Recognition of phenol hydroxylase by an antibody Fv

The surface that this antibody Fv covers on phenol hydroxylase from Pseudomonadota is made of short strands, a neighboring helix and the loop that follows it. It mixes aliphatic and aromatic side chains with polar groups and several lysines. All structures and outcomes here are computed, and none has been confirmed by experiment.

The target sequence, which may be a single domain of the protein: MMSKEKFLKYVHVTGLQSNKFIEFDFAIGDPLLYVELILPIDQFQVFCAKNKVLFLTPEQVKEVDYDRLKWRYGSPGELEEA

The starting design: VH: EVQLQESGPSLVKPSQTLSLTCSVTGDSLTDDIWSWIRKFPGNKLEYMGYIYDDGETAYHPSLKSRISITRDTSKNQYYLQLNSVTTEDTATYYCARFFLDYWGQGTSVTVSS VL: DIVLTQSPATLSVTPGDSVSLSCRASQSVYYNLHWYQQKSHESPRLLIKYVSFRSSGIPSRFSGSGSGTDFTLSINSVETEDFGMYFCQQISPPLSTFGGGTKLEIK

Backbone model:
């Protein structure tokens, strides 16, 4: 139902730090409007359970990855037509 | 230490409902997400579904029409029901915590006419 | 569904050999890939989470690497207790899937 989408919480794991911490993006409602967080791996697992998180779909991962590349390197790989 | 243990029948007839119980100790069902996985003959693993801390569920699309995962938080147990079983549902069934860091020992279920 | 293809299906090795097990995903799974070991008559055991993070108690001879769609589990100097099945798993919606497994066997 449409009413539940406002409360959907998304996680996208972006890295491991020092083999102790999970770096991840956390978003409510829109995967592209995320905050970057870091938690110890045990606390990350608790965080995911408490927040009933959804890991990003393959399509969402592509969108976030492309958006992240755009911020770092400009519009990656897209052909501009003259 | 988190421990999970499956229990239920080892033999079910085709068209009947398979019902399994997972008993959890060392963690509360309301503090995590809890899963059912099965392993078919030939070593194929299938993630069947899971139940959130608030009782909401998510199921493998191929099982949606006949699977139900429920719980009893007062007993710290959660349950698998699989309706209308066929011989293709013969497998070892595992309960596990969502991140699969803790597994039960598994229970072998044969569906045979 | 995201399909995980593990290769080879079987590796026959002598203790002391170093080996690499492959897992390929049909679509990018970014860092959401885990590795499990299952010995005969045992439940699966989580080895590596999020591509390269060893689970608690896993010996350092196990390591994981890769990105996107191509992932590797490496075992340096295989020990006799390492023989068994190895599975990769992805955890992207709508539900996670497992690879078909690689059997690591003696000889």
């Amino acid at each position: 139902m449409m009413s539940k989408e406002k409360f959907l919480k998304y996680v996208h794991v972006t890295g491991l730090q020092s083999n102790k911490f999970i770096e991840f993006d956390f978003a409510i409602g829109d995967p592209l409007l995320y905050v970057e967080l870091i938690l110890p791996i045990d606390q990350f697992q608790v965080f995911c359970a408490k927040n009933k998180v959804l890991f990003l779909t393959p399509e969402q991962v592509k969108e976030v990855d492309y958006d992240r590349l755009k911020w770092r390197y400009g519009s990656p790989g897209e052909l501009e037509e003259a | 230490e988190v421990q999970l243990q499956e229990s239920g029948p080892s033999l079910v007839k085709p068209s009947q409902t398979l019902s399994l119980t997972c008993s959890v100790t060392g963690d509360s069902l309301t503090d995590d997400i809890w899963s059912w996985i099965r392993k078919f003959p030939g070593n194929k693993l299938e993630y069947m579904g899971y139940i959130y801390d608030d009782g909401e569920t998510a199921y493998h699309p191929s099982l949606k029409s006949r699977i139900s995962i429920t719980r009893d938080t007062s007993k710290n147990q959660y349950y698998l029901q699989l309706n209308s079983v066929t011989t293709e549902d013969t497998a070892t069934y595992y309960c596990a915590r969502f991140f699969l860091d803790y597994w039960g020992q598994g229970t072998s279920v044969t569906v045979s006419s | 569904d995201i399909v995980l293809t593990q290769s080879p299906a079987t590796l026959s090795v002598t203790p002391g050999d170093s080996v690499s097990l492959s897992c390929r995903a049909s679509q990018s799974v970014y860092y959401n890939l885990h590795w499990y070991q299952q010995k005969s008559h045992e439940s699966p055991r989580l080895l590596i989470k999020y591509v390269s993070f060893r689970s608690s108690g896993i010996p350092s001879r196990f390591s994981g690497s890769g990105s996107g769609t191509d992932f590797t589990l490496s075992i340096n100097s295989v020990e006799t207790e390492d023989f068994g099945m190895y599975f990769c798993q992805q955890i992207s919606p709508p539900l996670s899937t497992f690879g078909g497994g690689t059997k690591l066997e003696i000889k």

Binder residues are marked HC for the heavy chain or LC for the light chain, and all others belong to the target. Numbering runs sequentially along each chain rather than by an antibody scheme.

In the starting model, LC Tyr50 and LC Phe53 lie against a largely nonpolar patch around target Leu16 and Ile41. HC Ile33 and HC Phe99 meet the helix, while CDR-H2 faces target Lys52. Each trial alters the best design so far, which at first is the starting design.

Trial 1 makes the replacement LC L95I, and computed binding is essentially unchanged. Neither leucine nor isoleucine at this CDR-L3 position keeps a consistent contact with the target, so moving the branch point of the side chain has little to act on. The replacement is not kept.

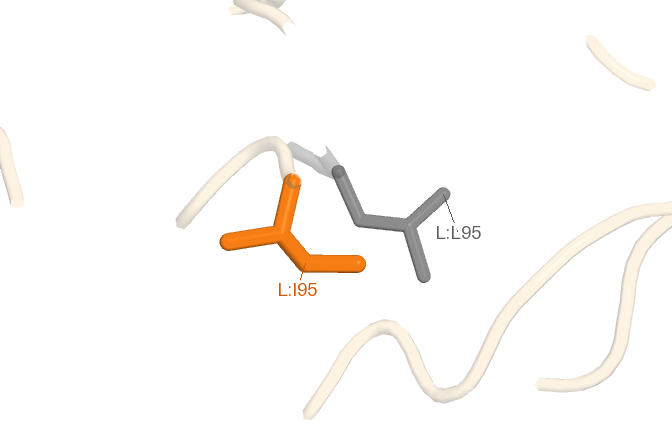
LC L95I, with the old side chain in gray and the new one in orange; target residues, blue in the close-ups, are too distant to appear here. In every panel, a dashed line is a polar contact in that particular model; some don't hold up in repeat predictions, and the text doesn't count them.

Trial 2 combines LC Y31D with LC Y50D, and the variant ranks lower. LC Tyr31 in CDR-L1 rests on target Thr14 and Gly15, while LC Tyr50 in CDR-L2 covers Val13, Leu16, Ile22, Ile41 and Phe44. The variant cannot be placed reliably, so its contacts are unknown. Short, charged aspartates are probably poor substitutes for rings on this mostly nonpolar surface, though the two effects cannot be separated. Both tyrosines stay.

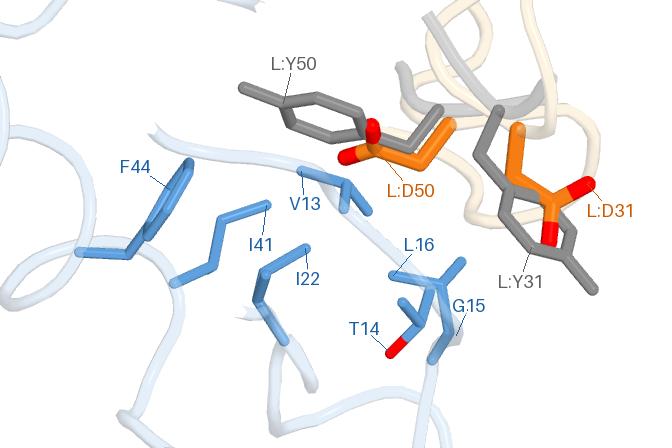
LC Y50D and LC Y31D, laid onto the earlier design's pose, near target Val13, Thr14, Gly15, Leu16, Ile22, Ile41 and Phe44.

With LC K49R and LC Y50R in trial 3, computed binding goes down. Before the change, the framework residue LC Lys49 lies against target Ile41, beside LC Tyr50. Afterward the model finds no dependable arrangement of the complex. Arginine is large, but its charged tip is costly to remove from water, which may make it ill suited to the patch under the tyrosine. The pair is dropped.

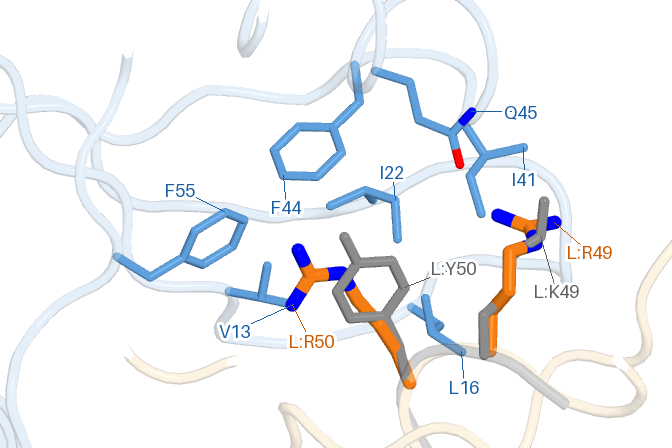
LC Y50R and LC K49R, superimposed on the earlier design's pose, with target residues including Leu16, Ile22, Ile41, Phe44 and Gln45.

Trial 4, HC F99I with LC Y30R, ranks about level with the best design so far. In CDR-H3, HC Phe99 contacts target Gln45, Cys48 and Phe55, whereas isoleucine meets Asp42 and Gln45. In CDR-L1, LC Arg30 keeps the tyrosine's contact with His12, gives up Val61 and Asp65, and forms a hydrogen bond to the Val13 backbone. The binder also shifts, gaining salt bridges to Lys50 and Lys52 while losing some packing, including on Thr14 and Pro58. Gains and losses appear to cancel, and neither replacement is retained.

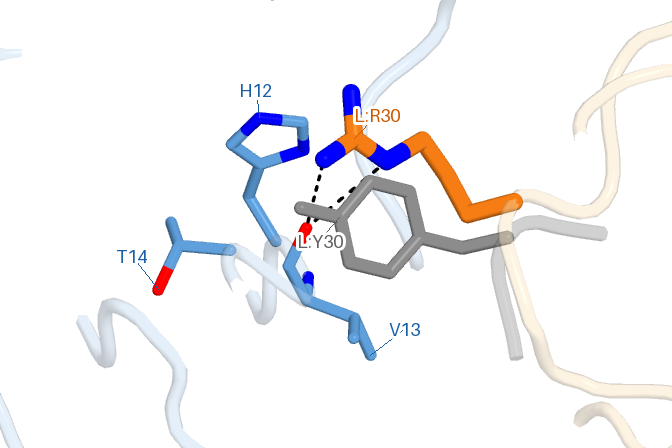
LC Y30R beside target His12, Val13 and Thr14, with the old binder laid onto the new pose.

Trial 5 introduces LC Q27Y and leaves computed binding much as it was. The glutamine, in CDR-L1, only grazes target Pro58, and the tyrosine only grazes Lys62. LC Asn32 picks up a contact with Val13, but the added ring seems to find little to cover at this edge of the interface. Glutamine remains.

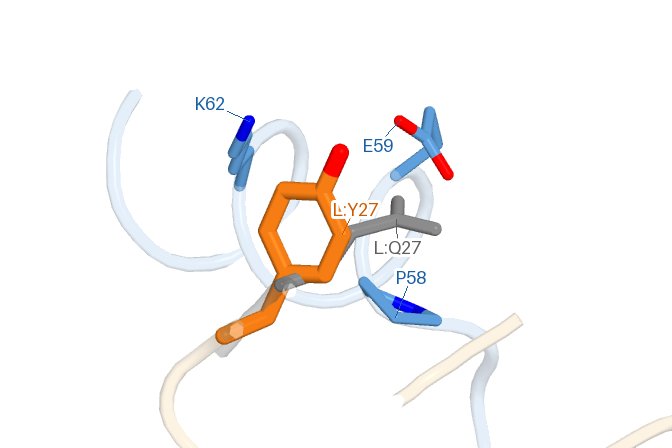
LC Q27Y near target Pro58, Glu59 and Lys62.

In trial 6, HC R97K and LC Y30H together make no clear difference to the ranking. HC Arg97 in CDR-H3 has only a marginal contact with target Gln45, while LC Tyr30 lies on His12, Val61 and Asp65. The replacements preserve a positive charge and an aromatic ring, respectively, but the variant's placement is uncertain, so contacts cannot explain the result. Neither is adopted.

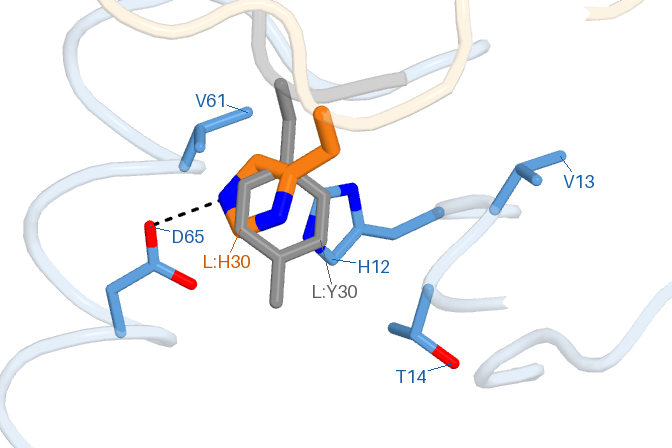
LC Y30H with target His12, Val13, Thr14, Val61 and Asp65.

Trial 7 pairs LC Y31N with LC S92L, and the result is expected to be a weaker binder. Asparagine removes the ring that lies over target Thr14 and Gly15, and leucine adds bulk in CDR-L3 where serine just reaches Leu56. No trustworthy pose emerges. Glycine leaves a strand's backbone open to a flat ring, so losing the tyrosine is a plausible cause, as in trial 2, but neither trial isolates it. The starting design stands.

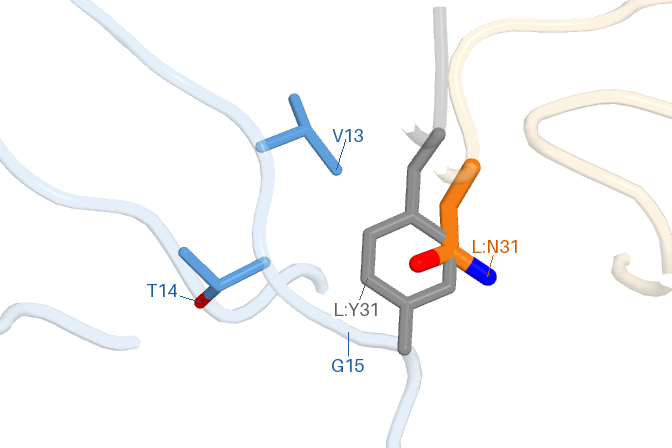
LC Y31N beside target Val13, Thr14 and Gly15.

Trial 8 makes HC F99S alone, and computed binding holds roughly steady. Serine gives up the packing on target Cys48 and Phe55 and scarcely reaches Gln45. HC Ile33 also loses Ala49, and HC Asp54 loses its salt bridge to Lys52. The contacts do not explain why this costs so little, but the phenyl ring appears dispensable in this setting. The serine is not carried forward.

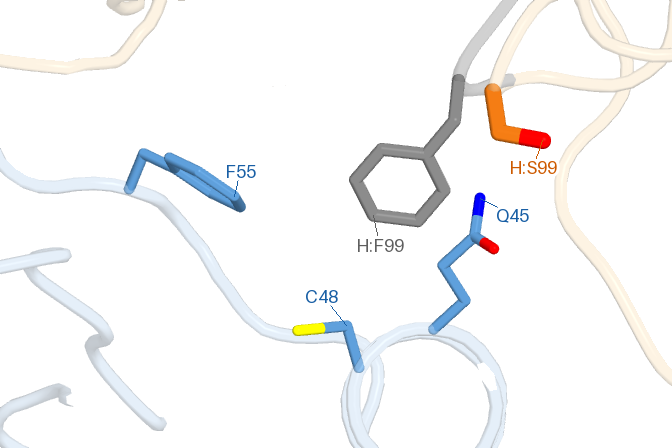
HC F99S with target Gln45, Cys48 and Phe55.

Trial 9 brings together HC F99Y and LC Y30S, and computed binding goes up sharply. HC Tyr99 keeps target Gln45 but no longer rests on Cys48 or Phe55. LC Ser30 only brushes His12, Val13 and Val61, in the area the tyrosine covered. Elsewhere LC Tyr50 gains Phe55 and LC Val51 gains Leu16, while HC Asp54 loses its packing against Lys52. A smaller residue at LC position 30 may let the light chain settle onto the nonpolar surface, although neither replacement can be credited alone. This variant becomes the best design so far.

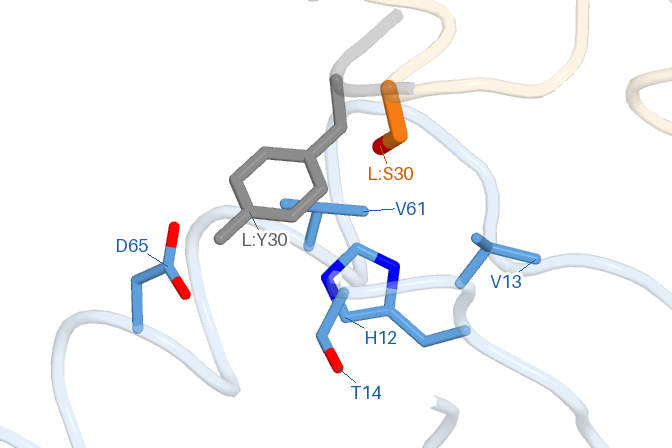
LC Y30S near target His12, Val13, Thr14, Val61 and Asp65.

Adding HC A58V and LC P93Q in trial 10 gives a design that ranks higher. HC position 58, in CDR-H2, has no lasting contact with the target in either form. In CDR-L3, LC Pro93 rests on target Phe55, whereas glutamine lightly skims Leu56, Thr57 and Pro58. HC Tyr99 gains Ala49, but LC Ile2 loses Pro58 and LC Val51 loses Leu16. These exchanges offer no clear reason for the gain. Both replacements are carried forward.

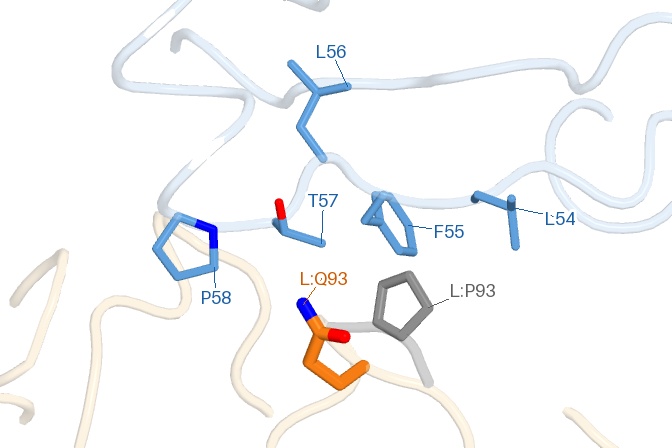
LC P93Q alongside target Leu54, Phe55, Leu56, Thr57 and Pro58.

Trial 11, with HC I33F and LC R54Q, is expected to bind about as well as the best design so far. Phenylalanine in CDR-H1 sits on target Ala49 just as isoleucine does, finding no new partner for its larger surface. LC position 54, in CDR-L2, makes no regular contact before or after. Both replacements are set aside.

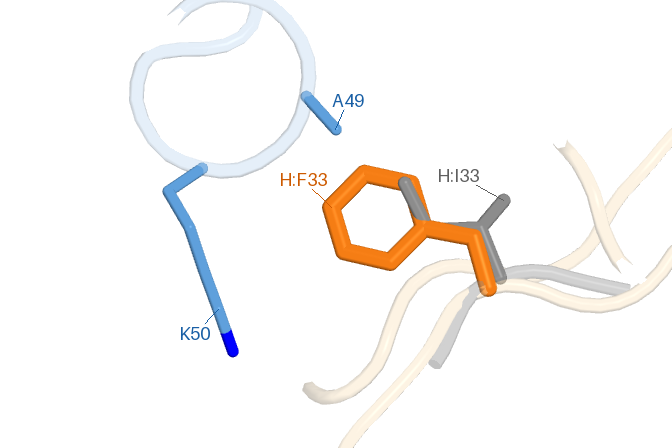
HC I33F next to target Ala49 and Lys50.

Trial 12 makes LC S28V and LC F53I, and the variant ranks far lower. LC position 28 in CDR-L1 stays in glancing contact with target Pro58. In CDR-L2, however, LC Phe53 spans Leu16, Asn19, Lys20, Phe21, Ile22 and Ile41, and isoleucine keeps only Leu16 and Ile41. LC Lys49 also loses its packing on Gln45. The missing ring is the likelier cause, since a branched side chain, though also hydrophobic, cannot cover the same breadth of surface. Neither replacement is kept.

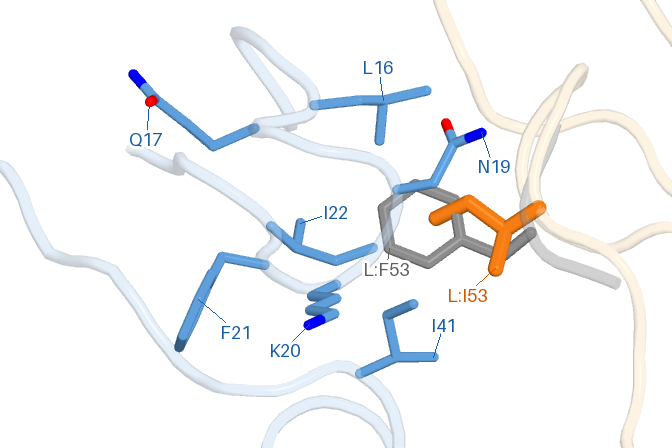
LC F53I among target Leu16, Gln17, Asn19, Lys20, Phe21, Ile22 and Ile41.

With LC S30L and LC Y50D in trial 13, computed binding goes down steeply. In the best design so far, LC Ser30 is at the fringe of target His12 and Val13, and LC Tyr50 lies on Ile22, Ile41 and Phe44. The variant has no well-defined position on the target. Leucine may contribute, but the result agrees with trials 2 and 3 in suggesting that this patch disfavors a charge in place of the ring. The pair is discarded.

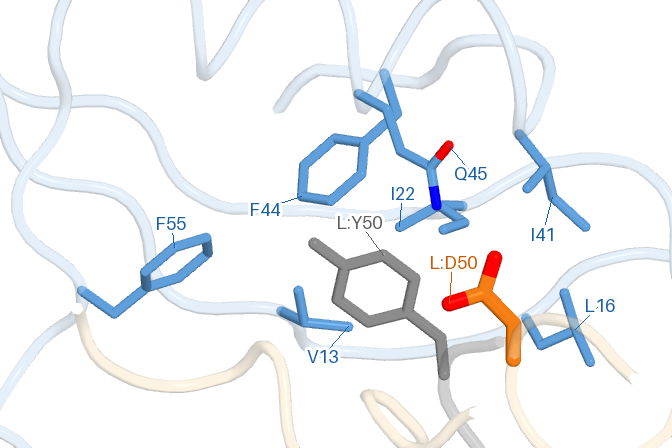
LC Y50D, laid onto the earlier design's pose, with target residues including Leu16, Ile22, Ile41, Phe44 and Phe55.

Trial 14 makes the single replacement HC I33P, and the variant is expected to be a stronger binder. Proline keeps the contact that isoleucine makes with target Ala49, and HC Phe98 now joins it there. Since isoleucine, phenylalanine and proline all reach this alanine, the benefit may come from proline's compact shape or its restraint of the loop, allowing CDR-H3 to approach the helix. Proline is carried forward.

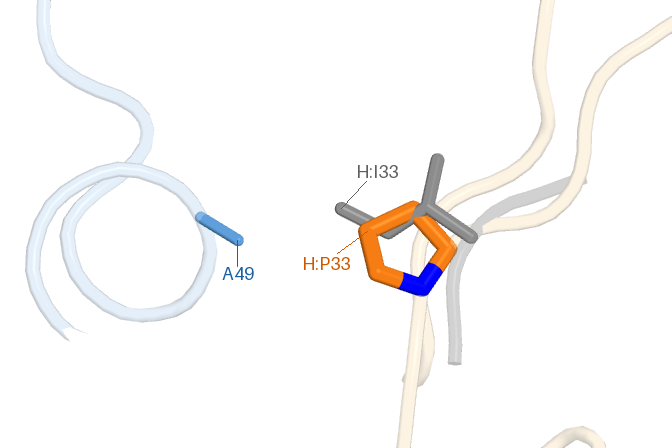
HC I33P against target Ala49.

In trial 15, HC E56R with LC S30Q ranks lower. HC Glu56 in CDR-H2 forms a salt bridge with target Lys52; arginine still touches that lysine but sets one positive charge beside another. LC Gln30 makes only faint contact with His12, Leu56 and Val61, where serine grazes His12, and LC Lys49 loses its packing on Gln45. Charge repulsion is the most direct explanation, though it is not tested alone. Neither replacement is adopted.

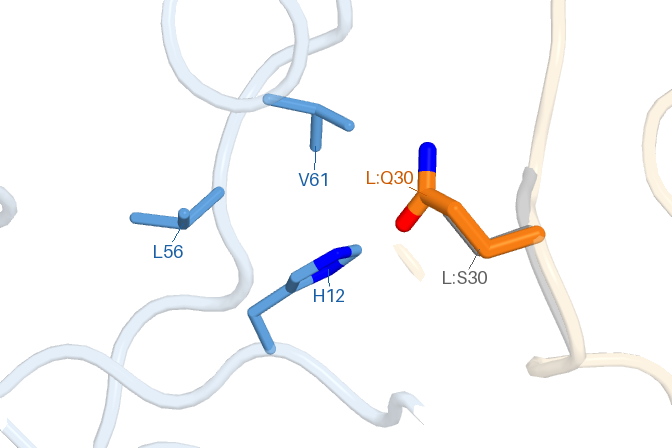
LC S30Q near target His12, Leu56 and Val61.

The best design overall is that of trial 14, which ranks far higher than the start and has a confidently predicted interface. It carries HC I33P, HC A58V, HC F99Y, LC Y30S and LC P93Q.

Its sequence: VH: EVQLQESGPSLVKPSQTLSLTCSVTGDSLTDDPWSWIRKFPGNKLEYMGYIYDDGETVYHPSLKSRISITRDTSKNQYYLQLNSVTTEDTATYYCARFYLDYWGQGTSVTVSS VL: DIVLTQSPATLSVTPGDSVSLSCRASQSVSYNLHWYQQKSHESPRLLIKYVSFRSSGIPSRFSGSGSGTDFTLSINSVETEDFGMYFCQQISQPLSTFGGGTKLEIK

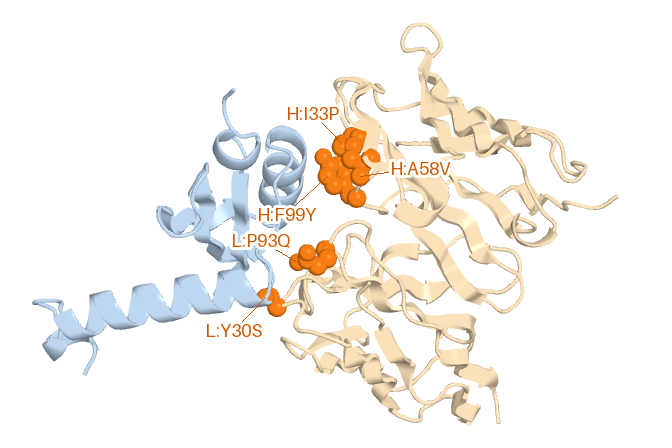
The final complex, with the target in pale blue, the binder in pale orange and the side chains that differ from the start as orange spheres.

Against this target, the predictions favor broad aromatic side chains over the nonpolar surface: LC Tyr50 on Ile22, Ile41 and Phe44, LC Phe53 across Leu16 and Asn19 to Ile22, and LC Tyr31 along the strand at Val13 and Thr14. Nearby, LC Lys49 makes a salt bridge to Asp42 and a hydrogen bond to Gln45, while LC Asn32 and LC Ile91 cover Phe55. The models also favor an acidic CDR-H2, with HC Asp53 facing Lys50, and HC Asp54 and HC Glu56 facing Lys52.

At target Ala49, compact HC Pro33 is preferred to the larger residues tried. Small LC Ser30 with aromatic HC Tyr99 is supported only as a pair, as is HC Val58 with LC Gln93. The changes to avoid, judging from paired replacements, are charged or small polar residues in place of LC Tyr31, a charge at LC position 50, a shorter branched side chain in place of LC Phe53, and a positive charge opposite target Lys52.